The binder covers a run of β-strands, with neighbouring loops and helices, on molybdopterin-guanine dinucleotide biosynthesis protein B from a Gemmatimonadota bacterium.

Target sequence: MTPANPPVVCIIGRKNAGKTELTVALGAELNRRGYRVMTVKHGHGFQIDRPGRDSWRHRHEGGAARTVLAGPGTFAVIGAWSDEELPLSELVHRYLSDADIVLAEGFKDSPEPKVEVFREGPGLDPIFGADPGRDGRTIALVTDGQHATKAVPAFDPGDPDFVGRLTDLLEKRFLDGRSEKEGGAT

Starting minibinder, 65 residues: MTDFVLIANAKMKDKKTGEVTKNATHVIVADDDDDDDDPYEFEYEVGDKTVTITSDDDGVTVTIS

The two are predicted to dock like this:
Amino acid sequence: MTPANPPVVCIIGRKNAGKTELTVALGAELNRRGYRVMTVKHGHGFQIDRPGRDSWRHRHEGGAARTVLAGPGTFAVIGAWSDEELPLSELVHRYLSDADIVLAEGFKDSPEPKVEVFREGPGLDPIFGADPGRDGRTIALVTDGQHATKAVPAFDPGDPDFVGRLTDLLEKRFLDGRSEKEGGAT
Amino acid sequence: MTDFVLIANAKMKDKKTGEVTKNATHVIVADDDDDDDDPYEFEYEVGDKTVTITSDDDGVTVTIS
């Protein structure tokens, strides 16, 4: 059975644990390896601000419109979709289906596999360990502390090779059927 | 109503680090959960326009210039 969506991996963690930094670093390394990486995240408090317009209030008060910007080989769509939030799998299906892999920052309750970033602190525990259903979808922990378990691989951000090793795991687990690059050429 | 931004295949500059990505594709979807991430500022070139996405504790701001 061939799924319509590319692989999706969620990068989760507590506020300020380093999720965005890890997402960018993994994306850069996957790109360097020749994969087309696309990313998704939630954002709250959305404001669209354009020069010369009182646009944020008008756009939200006047009913949603979509703005499309287009250039050679590139475009942007800014606006609102209808009246409901789409699940991650639907976002990927509609907009990101031509990626080799998608990195989704957040989405801790979605069914997709998880990599958790955990930063040690007094009295803090990782998200891993709190919910057996979500824990079963966690494939790695990135942590600077002692919360490594035998249940999942742990990666220390103090290790200069950690991004490469974590990327190796993602490649092997999700991109193995695509691991043959064009005859080994660079 | 759910706000979103899709940027497809754009040159992106991470304004925090100066790093450039030639063909970035990124989706941001608004939600009511304020489970915030680290702040960032990304600048995308789309045709003759620049789309700047800034995220901080107050939320996501999308600026077209």

Every structure and change in binding described here is computed rather than measured. Each round alters the running best, initially the starting binder, and only improvements carry forward.

## Round 1: Glu45Asp

Consider Glu45Asp, at a binder strand position that only grazes target Thr74. Does it raise, lower, or preserve binding?

Result: It preserves predicted binding. The shorter acid is just as peripheral, which probably explains the indifference.

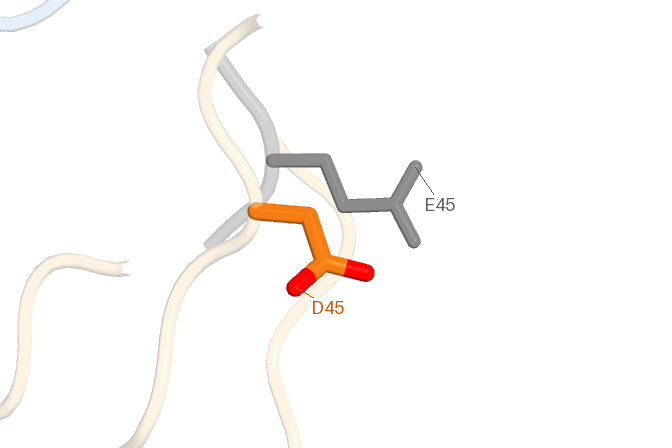
Glu45Asp, with the old side chain gray and the new orange; target residues, blue in other close-ups, are too distant to appear. In every panel, a dashed line is a polar contact in that particular model; the text counts only contacts that most of the models share.

## Round 2: Asn9Tyr

Binder Asn9 hydrogen-bonds to the backbone of target Gly73 and, through its own backbone, to Thr74. Does Asn9Tyr bind more tightly or more loosely than the running best?

Result: More loosely, by prediction. Tyrosine lies against target Arg36 and Phe75 and hydrogen-bonds to Arg36, apparently too little to repay the loss of both original bonds.

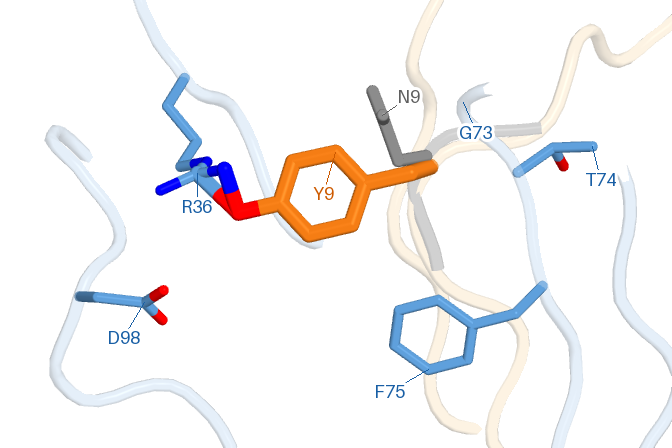
Asn9Tyr near target Arg36, Gly73, Thr74 and Phe75.

## Round 3: Asn9Leu

Could Asn9Leu, replacing the same amide beside target Gly73, give the binder a tighter hold?

Result: No, the modelled hold is looser. The backbone bond to target Thr74 survives, but leucine's side chain cannot hydrogen-bond to Gly73. Tyrosine also loses that link, suggesting that it matters.

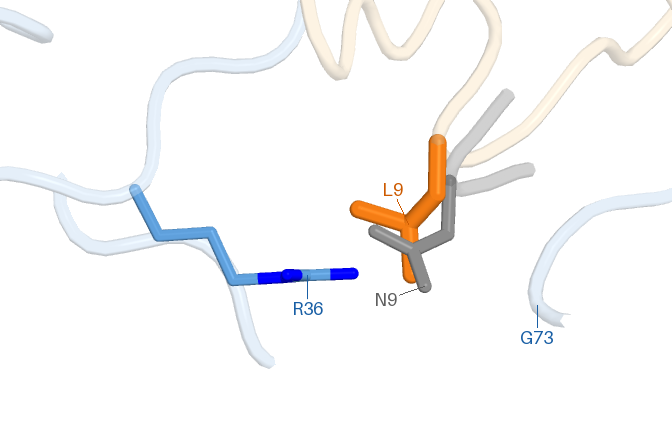
Asn9Leu near target Arg36 and Gly73.

## Round 4: Gly47Asn

Gly47, in a binder loop, brushes target Ala70, Gly71 and Thr74. Does Gly47Asn reduce binding?

Result: Yes, predicted binding falls. Asparagine meets target Ala70 and Gly71 and bonds to the Ala70 backbone, while binder Val46 loses its contact with Ala70. The contacts hardly explain the drop; perhaps the loop needs glycine's flexibility.

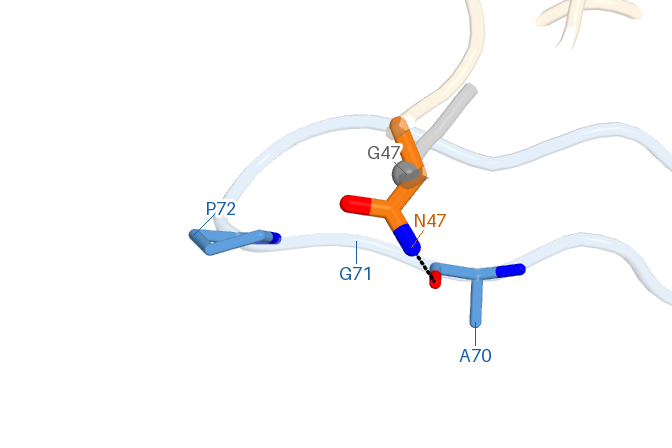
Gly47Asn beside target Ala70, Gly71 and Pro72.

## Round 5: Met1Leu, Phe4Gln, Asp37Thr, Ile64Val

In the binder's loops, Met1 touches target Ala80 and Asp37 forms a salt bridge with target Lys19. In its strands, Phe4 covers target Val77 and Gly79 through Trp81, and Ile64 meets target Arg50, Leu69 and Ile78. In what direction, if any, would these replacements move binding?

Result: Computed binding stays put. Gln4 and Val64 cover less surface and Thr37 gives up the bridge. New salt bridges, from binder Asp3 to target Arg59 and binder Asp34 to target Lys108, may compensate.

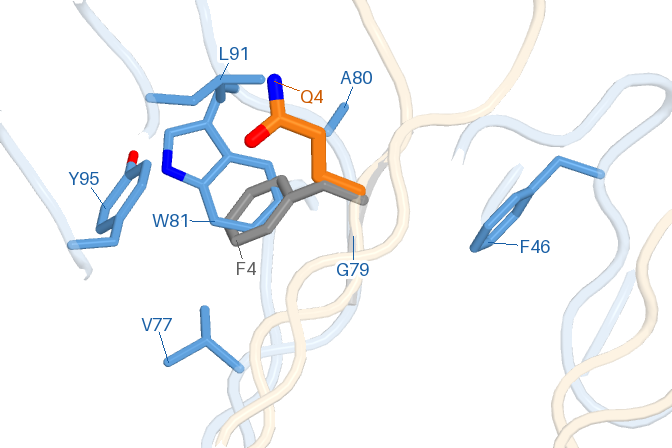
Phe4Gln near target Val77, Gly79, Ala80 and Trp81.

## Round 6: His26Leu

His26, on the binder's fourth strand, hydrogen-bonds to target Thr39 and rests against it and Lys41. Is complex formation favoured or disfavoured by His26Leu?

Result: Favoured in the prediction, making this the running best. Leucine loses the hydrogen bonds but keeps both neighbours, plausibly suiting the threonine's methyl group and the lysine's hydrocarbon stem. The binder also reaches a target helix, its Glu19 touching Val24 and Ala28 there, and its Thr21 touching Asn31.

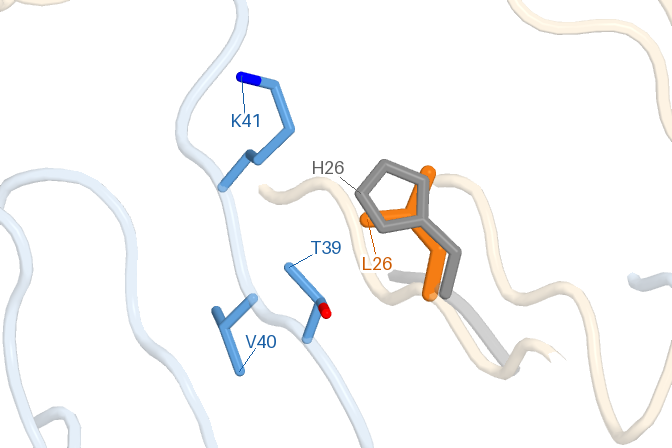
His26Leu beside target Thr39, Val40 and Lys41.

## Round 7: Ala8Ile

Ala8, on the binder's first strand, makes backbone hydrogen bonds to target Thr74 and Phe75 and nestles against the latter. Does Ala8Ile raise, lower, or preserve binding?

Result: It lowers predicted binding. Isoleucine keeps those contacts, but binder Leu6 shifts from target Phe75 to Val77 and Tyr95, and binder Thr21 leaves target Asn31. The extra bulk may disturb the fit.

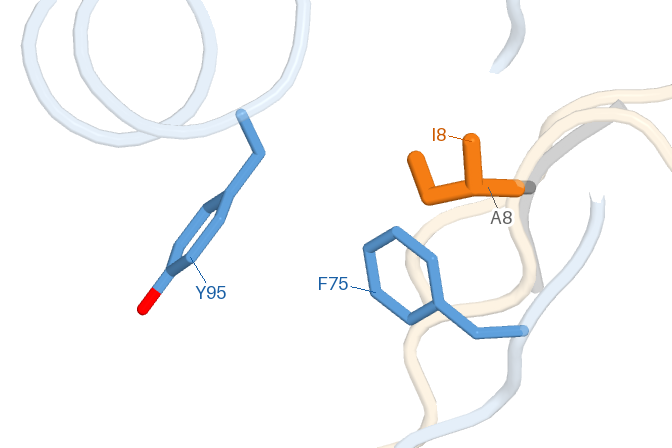
Ala8Ile near target Phe75 and Tyr95.

## Round 8: Thr21Ile

Thr21, on the binder's third strand, touches target Asn31. Does Thr21Ile bind more tightly or more loosely than the running best?

Result: More tightly, as modelled, so it joins His26Leu in the running best. Isoleucine keeps target Asn31 and adds Ala28, probably because a larger nonpolar side chain covers this helix face better.

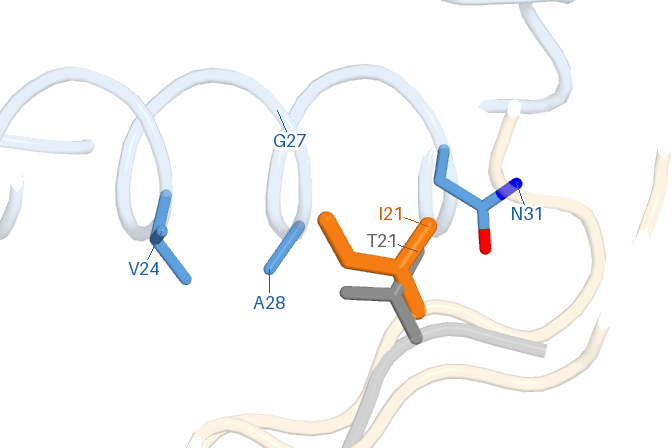
Thr21Ile near target Val24, Gly27, Ala28 and Asn31.

## Round 9: Asp3Asn, Leu6Met, Ala8Pro, Asp37Ala

Binder Asp3 touches target Phe46 and bridges to Arg59. Binder Leu6 and Ala8 pair with the backbones of target Val77 and Phe75, while binder Asp37 now only skims the surface. Could these replacements tighten the hold?

Result: No, the predicted hold is far looser. Proline lacks an amide hydrogen, and the pairing with target Phe75 disappears. That is a plausible cause, but Asn3 also trades its salt bridge for a hydrogen bond, and no replacement is isolated.

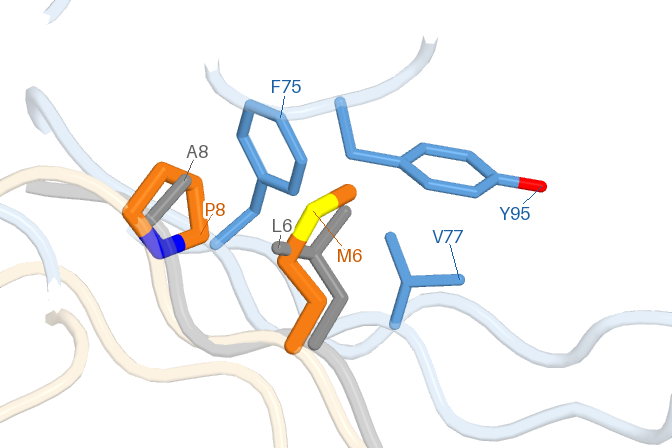
Leu6Met and Ala8Pro near target Phe75, Val77 and Tyr95.

## Round 10: Ile28Ser

Ile28, on the binder's fourth strand, sits against target Lys41 and Phe46. Does Ile28Ser reduce binding?

Result: Yes, predicted binding drops sharply, and the binder can no longer be placed reliably. Small, polar serine probably removes nonpolar bulk that supports this strand at the interface.

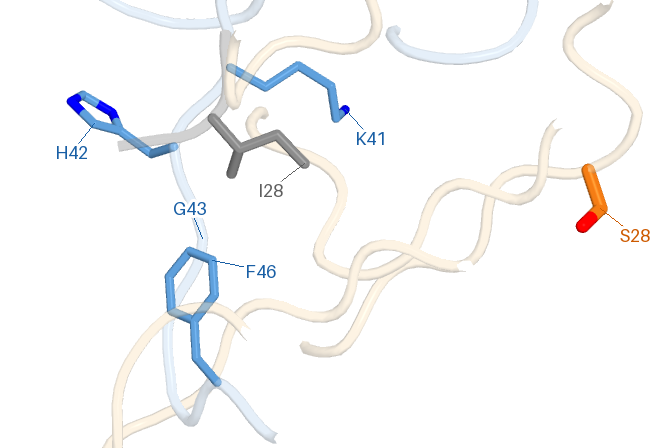
Ile28Ser laid onto the earlier pose, near target Lys41 and Phe46.

## Round 11: Met1Arg

The binder's terminal Met1 now just brushes target Trp81 and Ser82. Which way, if any, would Met1Arg move binding?

Result: Neither way; computed binding is about the same. Arginine touches target Ala80, but this chain end seems to contribute little.

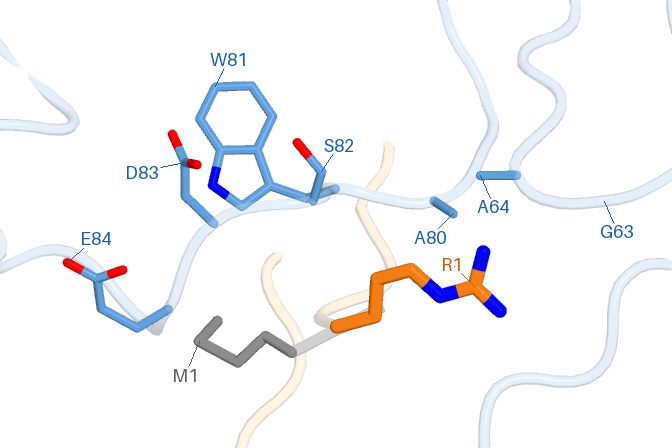
Met1Arg near target Ala80, Trp81 and Ser82.

## Round 12: Asp3Tyr, Ala8Val, Asn9Asp, Met12Ile

Binder Asp3 bridges to target Arg59, Ala8 pairs with target Phe75, Asn9 bonds to target Gly73 and Thr74, and Met12 touches target Val24. Do these replacements favour or disfavour complex formation?

Result: They strongly disfavour it in the prediction. Tyr3 meets target Phe46 and Ala80 without the bridge, Val8 loses a bond to target Thr74, Asp9 loses both of its bonds, and Ile12 makes no lasting contact. The damage at positions 8 and 9 echoes earlier rounds, though the blame cannot be apportioned.

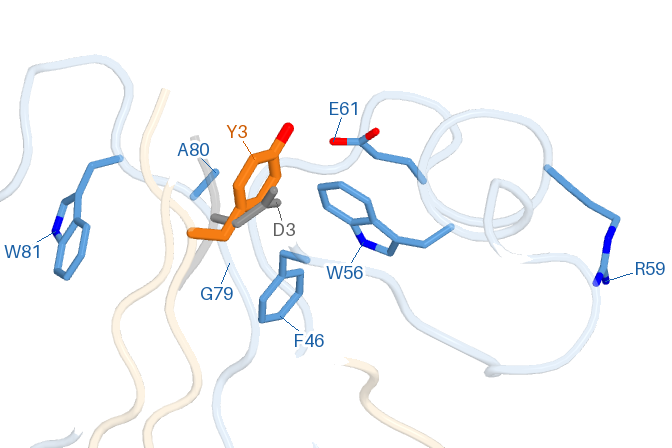
Asp3Tyr near target Phe46, Arg59 and Ala80.

## Round 13: Phe4Met

Consider Phe4Met, where the binder pairs with the backbone of target Gly79 and leans on Trp81. Does it raise, lower, or preserve binding?

Result: Predicted binding is preserved, so the running best stands. Methionine keeps both contacts and reaches target Tyr95, suggesting that an aromatic ring is dispensable here.

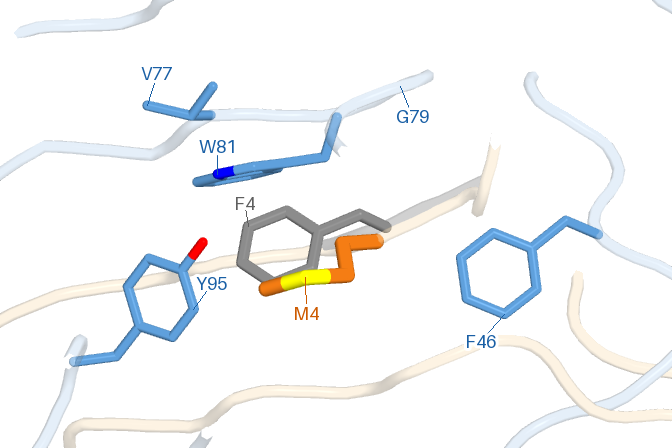
Phe4Met near target Gly79, Trp81 and Tyr95.

## Round 14: Phe4His, Val27Gln, Glu45His, Val60Met

Binder Phe4 leans on target Trp81, and Glu45 grazes target Thr74. Binder Val27 and Val60 both pair with the target's backbone, the first also touching its Leu96, the second its Gly43 and Phe46. Does this variant bind more tightly or more loosely?

Result: Far more loosely, by prediction, with no dependable bound arrangement to inspect. Putting polar groups at the nonpolar contacts of positions 4 and 27 may be costly, as may crowding at 60, but these effects cannot be separated.

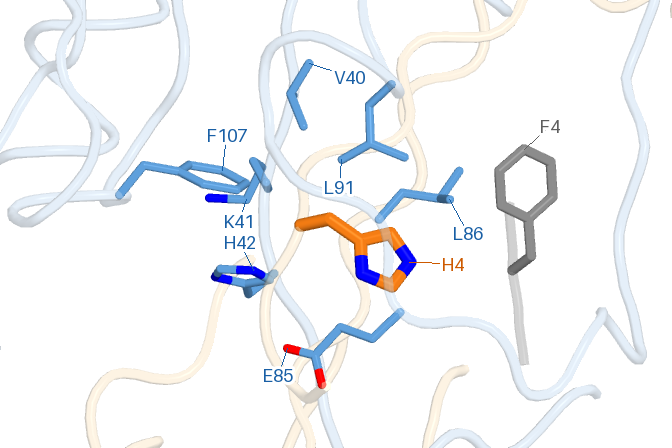
Phe4His laid onto the earlier pose, with target Val40, His42 and Leu91.

## Round 15: Met1Arg, Asp3Tyr, Phe4Met, Ile28Leu

Binder Met1 scarcely meets the target, Asp3 contacts target Phe46 and Arg59, Phe4 rests on target Trp81, and Ile28 lies against target Lys41 and Phe46. Could these replacements give a tighter hold?

Result: Yes, the modelled hold is tighter, and all four carry forward. Tyr3 spreads over target Phe46, Gly79 and Ala80, Met4 adds target Tyr95, Leu28 keeps only target Lys41, and Arg1 stays peripheral. Met1Arg and Phe4Met are each neutral alone, so the gain may come from Tyr3, Leu28 or the combination.

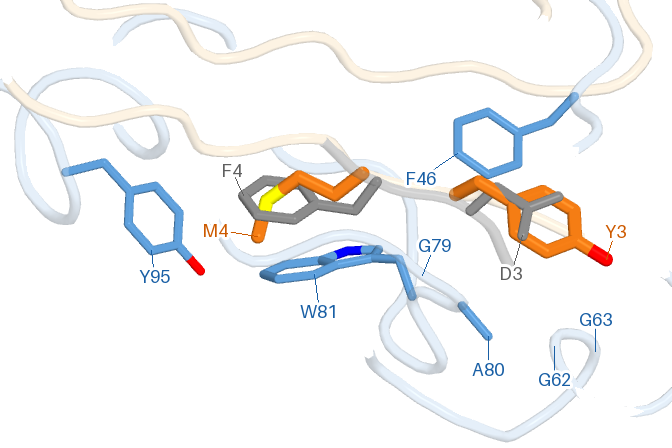
Phe4Met and Asp3Tyr near target Phe46, Gly79, Ala80, Trp81 and Tyr95.

## What the predictions favour

The overall best carries Met1Arg, Asp3Tyr, Phe4Met, Thr21Ile, His26Leu and Ile28Leu. It is predicted to bind far better than the start, with a confidently modelled interface.

Final sequence: RTYMVLIANAKMKDKKTGEVIKNATLVLVADDDDDDDDPYEFEYEVGDKTVTITSDDDGVTVTIS

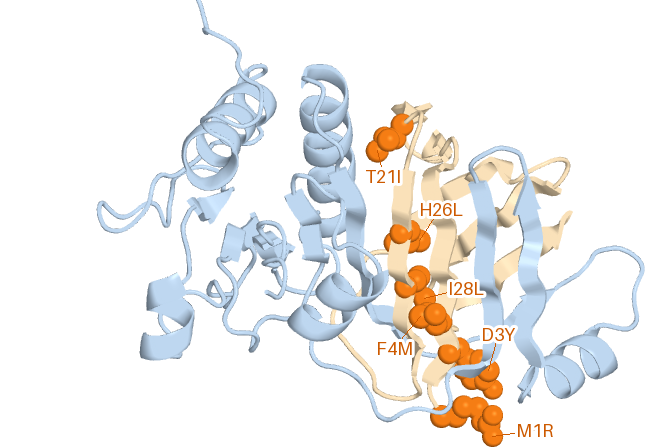
The final complex, with the target pale blue, the binder pale orange and side chains that differ from the start as orange spheres.

The predictions favour a binder that pairs backbones with the target along three stretches: binder positions 2 to 8 with target Phe75 through Trp81, 25 to 31 with target Thr39 through Gly45, and 60 to 62 with target His44 through Asp49.

On that framework they favour nonpolar side chains, most clearly leucine at 26 against target Thr39 and Lys41, and isoleucine at 21 against target Ala28 and Asn31. Position 28 appears to need a large aliphatic residue, while 4 accepts phenylalanine or methionine. Tyrosine at 3 fits the best combination, though its own contribution is unknown, and position 1 is tolerant.

The predictions also favour keeping the binder's small Ala8 and Gly47 and its hydrogen-bonding Asn9. They argue against serine at 28 and, less certainly, against proline in a paired strand or polar replacements at nonpolar contacts such as binder Val27.